# Designing a nanobody against a DUF1905 protein

The target was a DUF1905 domain-containing protein from Actinomycetes.

Target sequence: MLIKFAAELWVWDARKSETWTFVTLPEDASEEIHELSEGLRRGFGSLRVRATIGTSKWTTSIFPGNGGKAYALPVKRAIRTAQSLDVGDVATVTVELIDI

Starting nanobody, numbered sequentially: QVQLQESGGGLVQPGGSLRLSCAASGDTFGIIGVGWYRQSPGKQRELVATIGLLGATNHVYSVKGRFTISRENAKNAWYLQMNSLKPEDTGVYYCHAEFLSGGSSWGQGTQVTVSS

Folding the sequences together gives this model.
Amino acid sequence: MLIKFAAELWVWDARKSETWTFVTLPEDASEEIHELSEGLRRGFGSLRVRATIGTSKWTTSIFPGNGGKAYALPVKRAIRTAQSLDVGDVATVTVELIDI
Amino acid sequence: QVQLQESGGGLVQPGGSLRLSCAASGDTFGIIGVGWYRQSPGKQRELVATIGLLGATNHVYSVKGRFTISRENAKNAWYLQMNSLKPEDTGVYYCHAEFLSGGSSWGQGTQVTVSS
Repeated sequence: MLIKFAAELWVWDARKSETWTFVTLPEDASEEIHELSEGLRRGFGSLRVRATIGTSKWTTSIFPGNGGKAYALPVKRAIRTAQSLDVGDVATVTVELIDI
Repeated sequence: QVQLQESGGGLVQPGGSLRLSCAASGDTFGIIGVGWYRQSPGKQRELVATIGLLGATNHVYSVKGRFTISRENAKNAWYLQMNSLKPEDTGVYYCHAEFLSGGSSWGQGTQVTVSS
């Protein structure tokens, strides 16, 4: 399953010294992913994905938010630097589920 | 390296309650989820409950409605509230953390004994 979308980068301060930058998948795509992955999700509800932004490709996980209606993709610093992306910017993102 | 330390186990009567804590120290960056597992004598270690990076929780059927996993991000701590305890809940309870990098870490375990 492969999903292409545009999304704004946003910041989550998970812990006192730990900050994560995410993009949120569209709600319709998130609900479809949640439905199709029932019984196949890893122990914490995450799903393995191959992500693409511009020329950058990497493997990571997406995490369910809002009861599975808003999956989030972490965009690590190396990718943000390579693609010249800052928080608040809109990126065109492709996500491919690996284990579905 | 990350260290996980469980606490809050003990001896309790049936119907009683305990609250387990798991504190993470060291290289805690990138923890994407925590699970509580338990092991009864002569049995394999089994999953009890999980909580994900963004707070999604899951509880196995046998503890659903009785146990609640939670976390306190500011303290790098996770909890298992155990209510309405039964003798079959007896075992060693382990905290398990997984990382975005693919690694994981186990705590040393805390004993929970439910008996008259």

All structures here were modeled, so every effect on binding is a prediction, not a measurement.

(1) The first mutant carried F29S in the nanobody's CDR1, where Phe29 rested against target Glu18. The swap was predicted to be neutral, and the starting design remained the parent. Ser29 only grazed Glu18, suggesting that the ring's contact had added little.

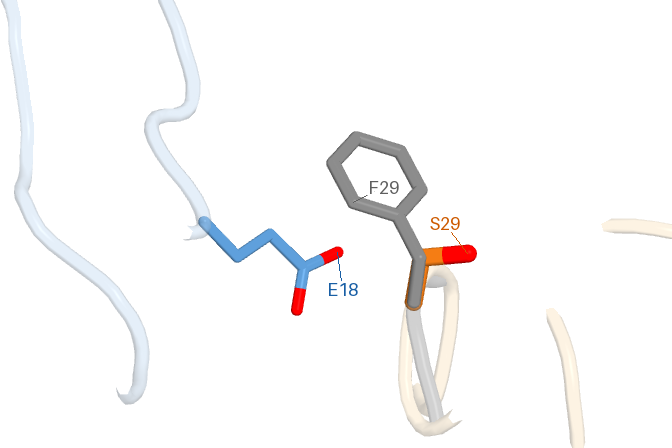
F29S beside target Glu18, with the old side chain in gray, the new one in orange and the target in blue. Each close-up shows one of several predicted models, with close polar atoms joined by dashes; the discussion ignores those that don't recur across predictions.

(2) G35P replaced a CDR1 glycine that brushed target Phe44. Predicted binding was about the same, and the swap was not kept. Proline touched Phe44 just as lightly, and new contacts from nanobody Ile32, Leu54 and Ala56 to target Phe44, Gly65 and Pro64, respectively, brought no evident benefit.

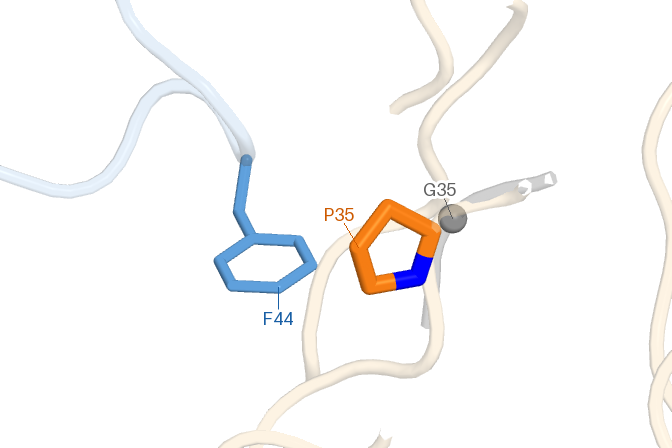
G35P shown with target Phe44.

(3) Next came L53P/L54I/E98R. Both CDR2 leucines lay against target Trp12, Phe22 and Phe63, with Leu53 also reaching Trp20, while Glu98 in CDR3 met target Phe44. The mutant was predicted to bind far worse and was dropped. It could not be placed reliably on the target. Proline may have distorted CDR2, but the three effects could not be separated.

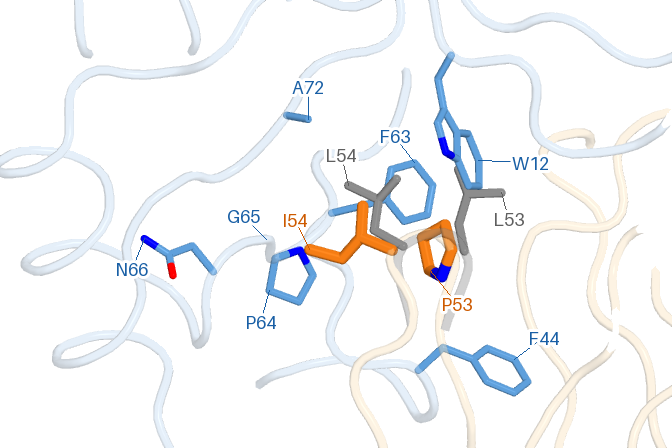
L53P and L54I overlaid on the parent's pose, with target residues including Trp12, Phe44 and Phe63.

(4) T28D put an acid in CDR1, where Thr28 lightly touched target Arg15 and Glu18. The prediction was neutral, so the parent stayed. Asp28 made no lasting contact, nanobody Phe29 left target Glu18, and framework Asn73 lost its hydrogen bond to the backbone of target Ala14. Those contacts appeared dispensable.

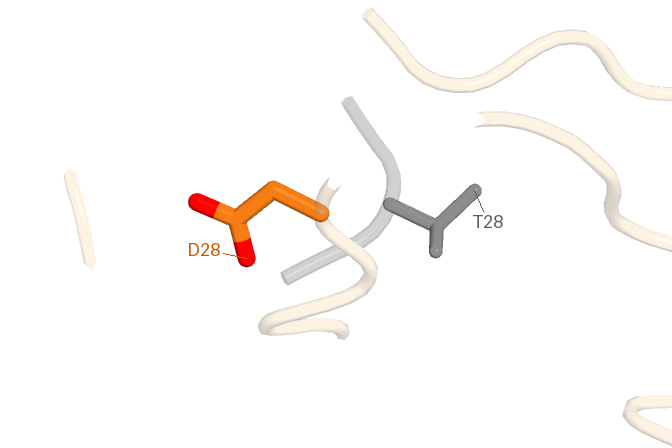
T28D, with no target residue near enough to draw.

(5) G33S added a small polar side chain to a CDR1 position that skimmed target Phe44. It was predicted to impair binding and was set aside. No dependable binding arrangement emerged, leaving the cause unclear, though the hydroxyl may have fitted poorly there.

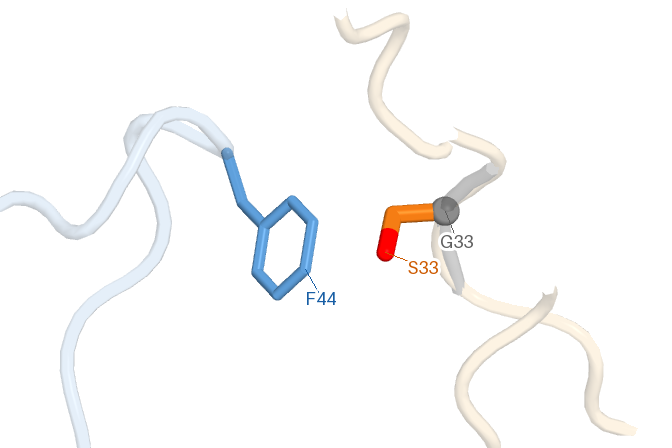
G33S next to target Phe44.

(6) L53N changed the CDR2 leucine seated among target Trp12, Trp20, Phe22 and Phe63. The swap was predicted to be strongly deleterious and was discarded. The complex had no well-defined structure. Asparagine is close to leucine in size, but its polar amide was probably a poor partner for four aromatic rings.

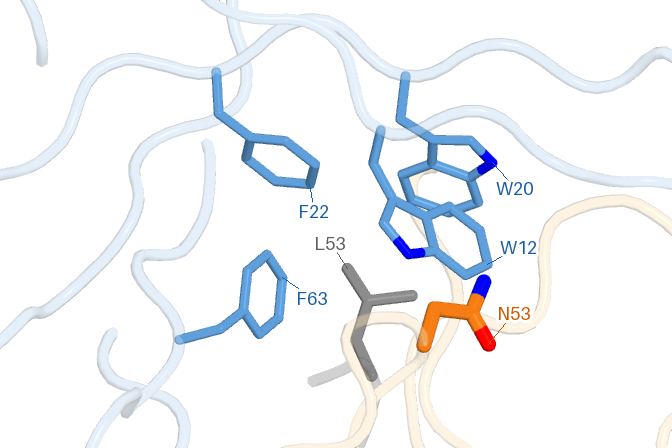
L53N among target Trp12, Trp20, Phe22 and Phe63.

(7) In CDR3, S101D replaced a serine that had no consistent contact with the target. Predicted binding hardly moved, and the parent was retained. Asp101 found no partner either, which likely explained why the charge mattered so little.

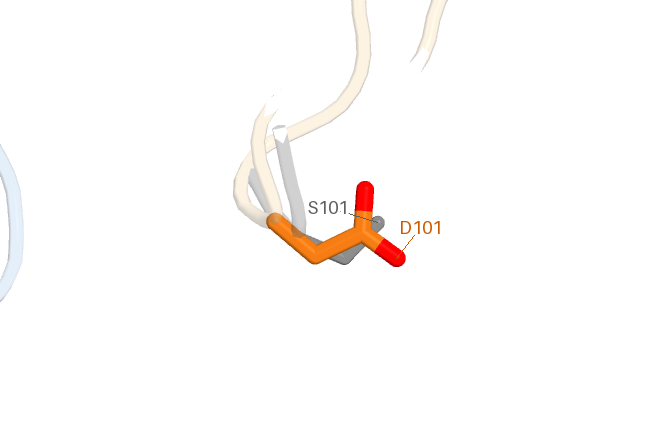
S101D, with no target residue within drawing distance.

(8) T28K returned to the CDR1 threonine that grazed target Arg15 and Glu18. It was predicted to improve binding, and this mutant became the parent. Lys28 only brushed target Ser17 and Glu18, while framework Asn73 traded its hydrogen bond to target Ala14 for contact with Trp12. Since aspartate had been neutral here, attraction to Glu18 may have helped, but such light contacts did not fully explain the gain.

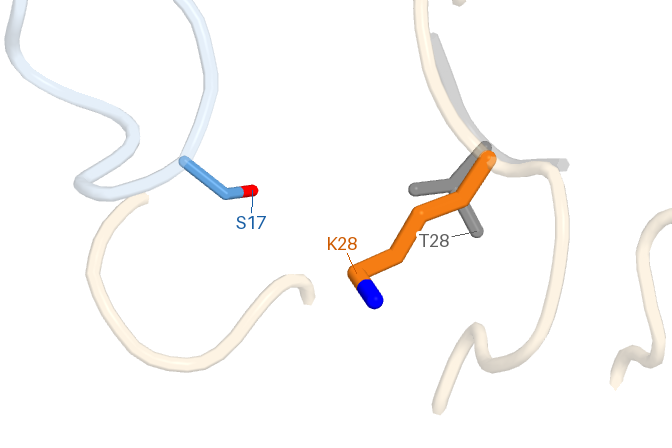
T28K near target Ser17.

(9) K28T/I32L/A56G altered Lys28, near target Ser17 and Glu18, along with CDR1 Ile32, against target Phe63, and CDR2 Ala56, against target Pro64. The combination was predicted to impair binding severely and was rejected. No trustworthy pose was found. Losing the lysine presumably cost something, and the other swaps may have loosened hydrophobic packing, but their shares were unknown.

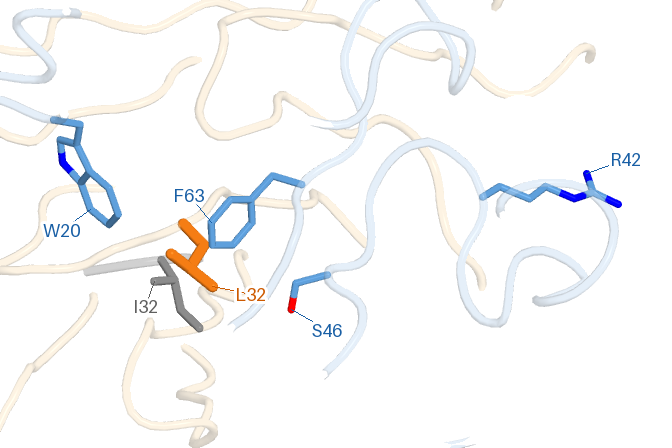
I32L with target Trp20, Arg42, Ser46 and Phe63.

(10) V34E/I51V/L53W changed CDR1 Val34 and CDR2 Ile51, both at the fringe of target Phe44, and Leu53 in the target's aromatic cluster. This mutant was predicted to bind worse and was not adopted. Trp53 kept all four aromatic partners and added target Pro74, Glu34 formed a salt bridge with target Arg15, and Val51 still skimmed Phe44. Contacts also shifted elsewhere, with nanobody Ile31 losing its backbone hydrogen bond to Arg15 and Asn73 leaving target Trp12. That rearrangement may have outweighed the gains, though no single swap could be blamed.

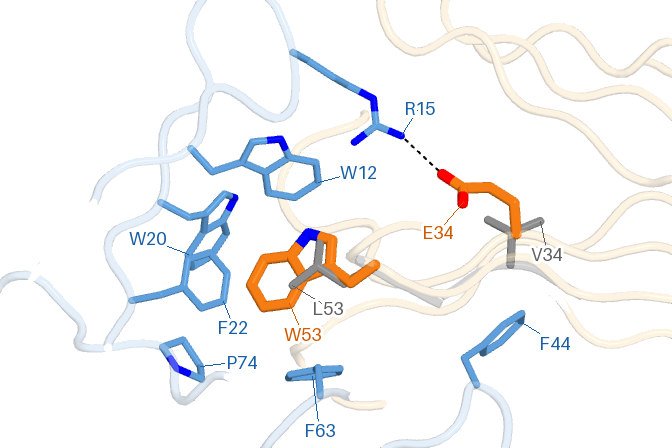
L53W and V34E with target residues including Trp12, Arg15, Trp20 and Phe63.

(11) A56R lengthened the small CDR2 side chain lying on target Pro64. It was predicted to be highly deleterious, so alanine stayed. Arg56 still touched Pro64, but nanobody Leu54 lost target Phe63 and Asn73 lost target Trp12. Accommodating the long, charged side chain probably disturbed the neighboring packing.

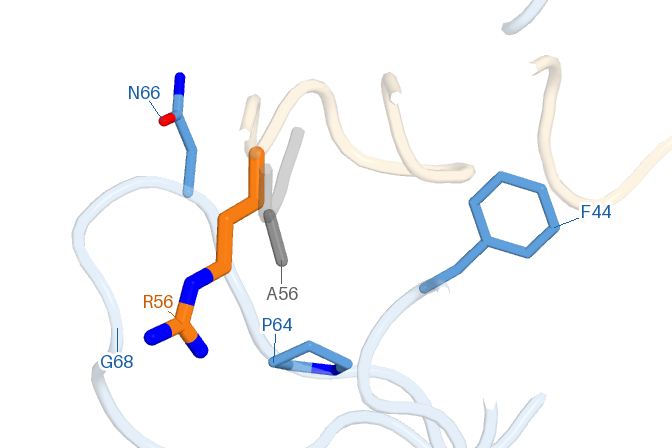
A56R with target Phe44, Pro64, Asn66 and Gly68.

(12) L53V shortened the CDR2 residue touching target Trp12, Trp20, Phe22 and Phe63. Much worse binding was predicted, and the parent stood. The mutant had no reliable placement. Hydrophobicity alone seemed insufficient, perhaps because valine branches close to the backbone and lacks leucine's reach.

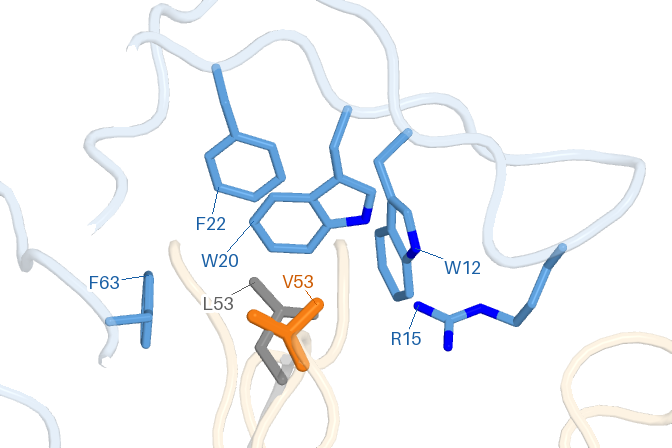
L53V amid target Trp12, Arg15, Trp20, Phe22 and Phe63.

(13) G52D placed an acid at a CDR2 glycine in slight contact with target Phe44. The swap was predicted to impair binding greatly and was abandoned. The pose was uncertain, but a carboxylate would plausibly pay a high price for shedding water beside this largely nonpolar surface.

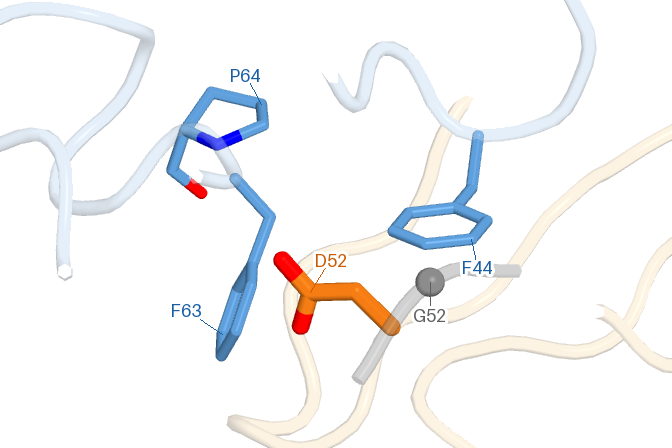
G52D beside target Phe44, Phe63 and Pro64.

(14) I32L/G33I/G35V reshaped CDR1, where Ile32 leaned on target Phe63 and both glycines grazed target Phe44. The mutant was predicted to bind much worse and went no further. No convincing complex emerged. Branched side chains in place of two glycines may have crowded the loop, although I32L, shared with mutant 9, could also have been responsible.

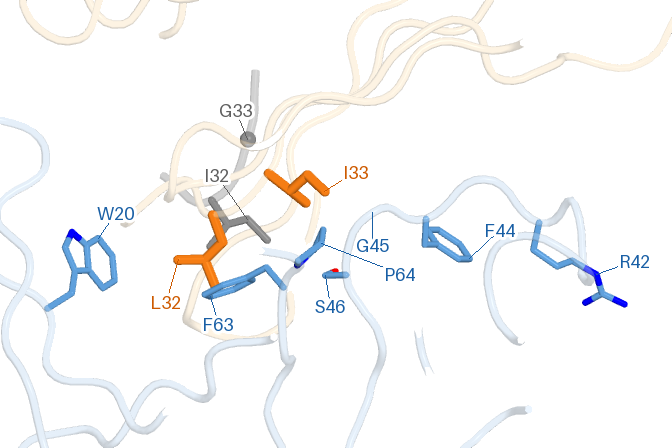
I32L and G33I with target residues including Trp20, Phe44 and Phe63.

(15) L53F set a ring in place of the CDR2 leucine among target Trp12, Trp20, Phe22 and Phe63. It was predicted to be severely deleterious, and leucine was retained. The nanobody's position could not be established. Together with the earlier swaps here, this suggested that the cluster favored leucine's particular shape over added bulk or aromatic character.

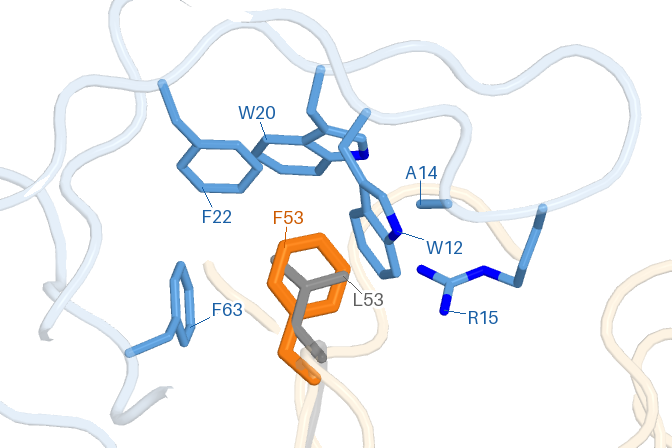
L53F with target residues including Trp12, Trp20, Phe22 and Phe63.

(16) L53V/L54P/A56N replaced both CDR2 leucines on the aromatic cluster and the alanine on target Pro64. Binding was predicted to be far worse, and none of the swaps was kept. There was no dependable pose to inspect. L53V alone had produced a large predicted loss, so this mutant said little about the other two swaps.

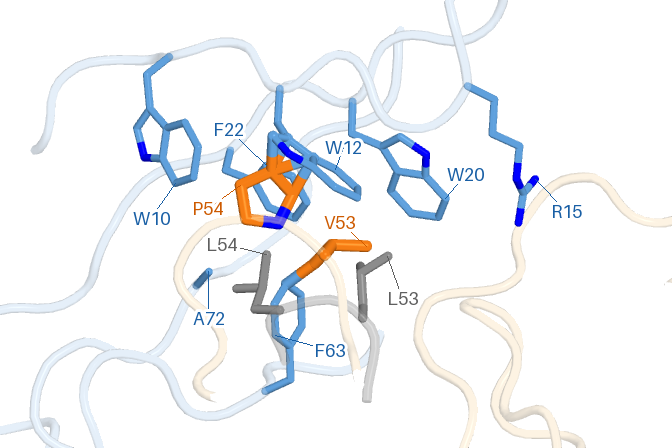
L53V and L54P with target residues including Trp10, Trp12, Trp20, Phe22 and Phe63.

(17) G52W put the largest side chain at the CDR2 glycine that brushed target Phe44. The mutant was predicted to bind better and became the new parent. The pose shifted, with Trp52 lying against target Gly45, Ser46, Phe63 and Pro64. Nanobody Ile32 gained target Trp20, and Leu54 gained target Trp10 and Gly65. In exchange, the backbones of nanobody Gly30 and Ile31 lost their hydrogen bonds to target Glu18 and Arg15, and Asn73 left target Trp12. The broad indole probably covered a nonpolar patch that glycine had left open and aspartate had not suited.

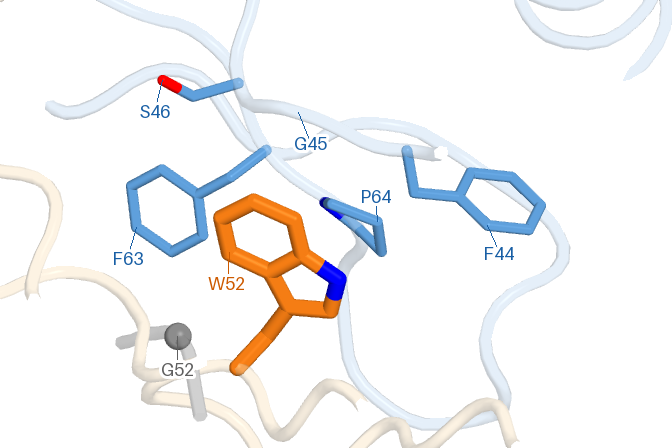
G52W with target Phe44, Gly45, Ser46, Phe63 and Pro64.

(18) G33A/G102E/S104E combined one CDR1 swap with two in CDR3. In this parent, Gly33 and Ser104 had no regular target contact, while Gly102 skimmed target Arg48 and Ser61. The set was predicted to be beneficial and was carried forward. Glu102 lay against Arg48 and formed a salt bridge with it, whereas Ala33 and Glu104 had no steady partners. Nanobody Gly30 regained its hydrogen bond to target Glu18, while backbone hydrogen bonds from Leu100 to target Ser61 and from Ser101 to target Arg48 disappeared. The salt bridge was a plausible contributor, but no mutant isolated it.

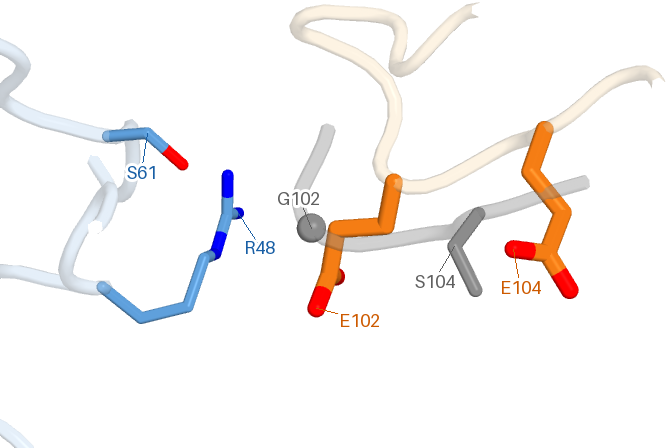
G102E and S104E with target Arg48 and Ser61.

The best design was mutant 18, which carried T28K/G33A/G52W/G102E/S104E and was predicted to bind far better than the start, through a confidently modeled interface.

Final sequence: QVQLQESGGGLVQPGGSLRLSCAASGDKFGIIAVGWYRQSPGKQRELVATIWLLGATNHVYSVKGRFTISRENAKNAWYLQMNSLKPEDTGVYYCHAEFLSEGESWGQGTQVTVSS

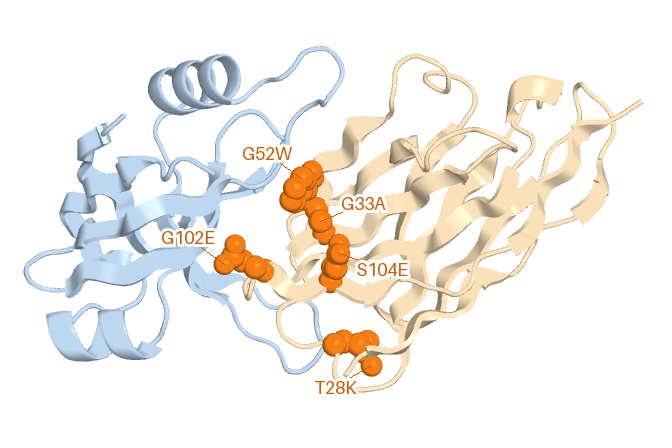
The final complex, with the target in pale blue, the nanobody in pale orange and side chains that differ from the start as orange spheres.

Overall, the predictions favored a closely fitted hydrophobic surface against the target's aromatic residues. In the final model, nanobody Leu53 met target Trp12, Trp20 and Phe63, and Leu54 met target Trp10, Trp12, Phe22, Phe63 and Gly65. Nanobody Ile32 bridged target Trp20 and Phe63, while a large aromatic side chain at position 52 covered target Phe44 through Ser46, Phe63 and Pro64. From CDR3, Leu100 extended the packing to target Trp20, Ser61 and Pro74.

Around that core, the favored design offered polar partners: Glu102 for target Arg48, Glu98 for target Ser46, and the Gly30 backbone for target Glu18. Lysine was preferred at nanobody position 28, while the single swaps at 29, 35 and 101 made little difference. The predictions argued against replacing Leu53, whether with polar, shorter or aromatic residues, and against an acid at 52 or arginine at 56. At position 33, they favored staying with glycine or, in the final setting, alanine.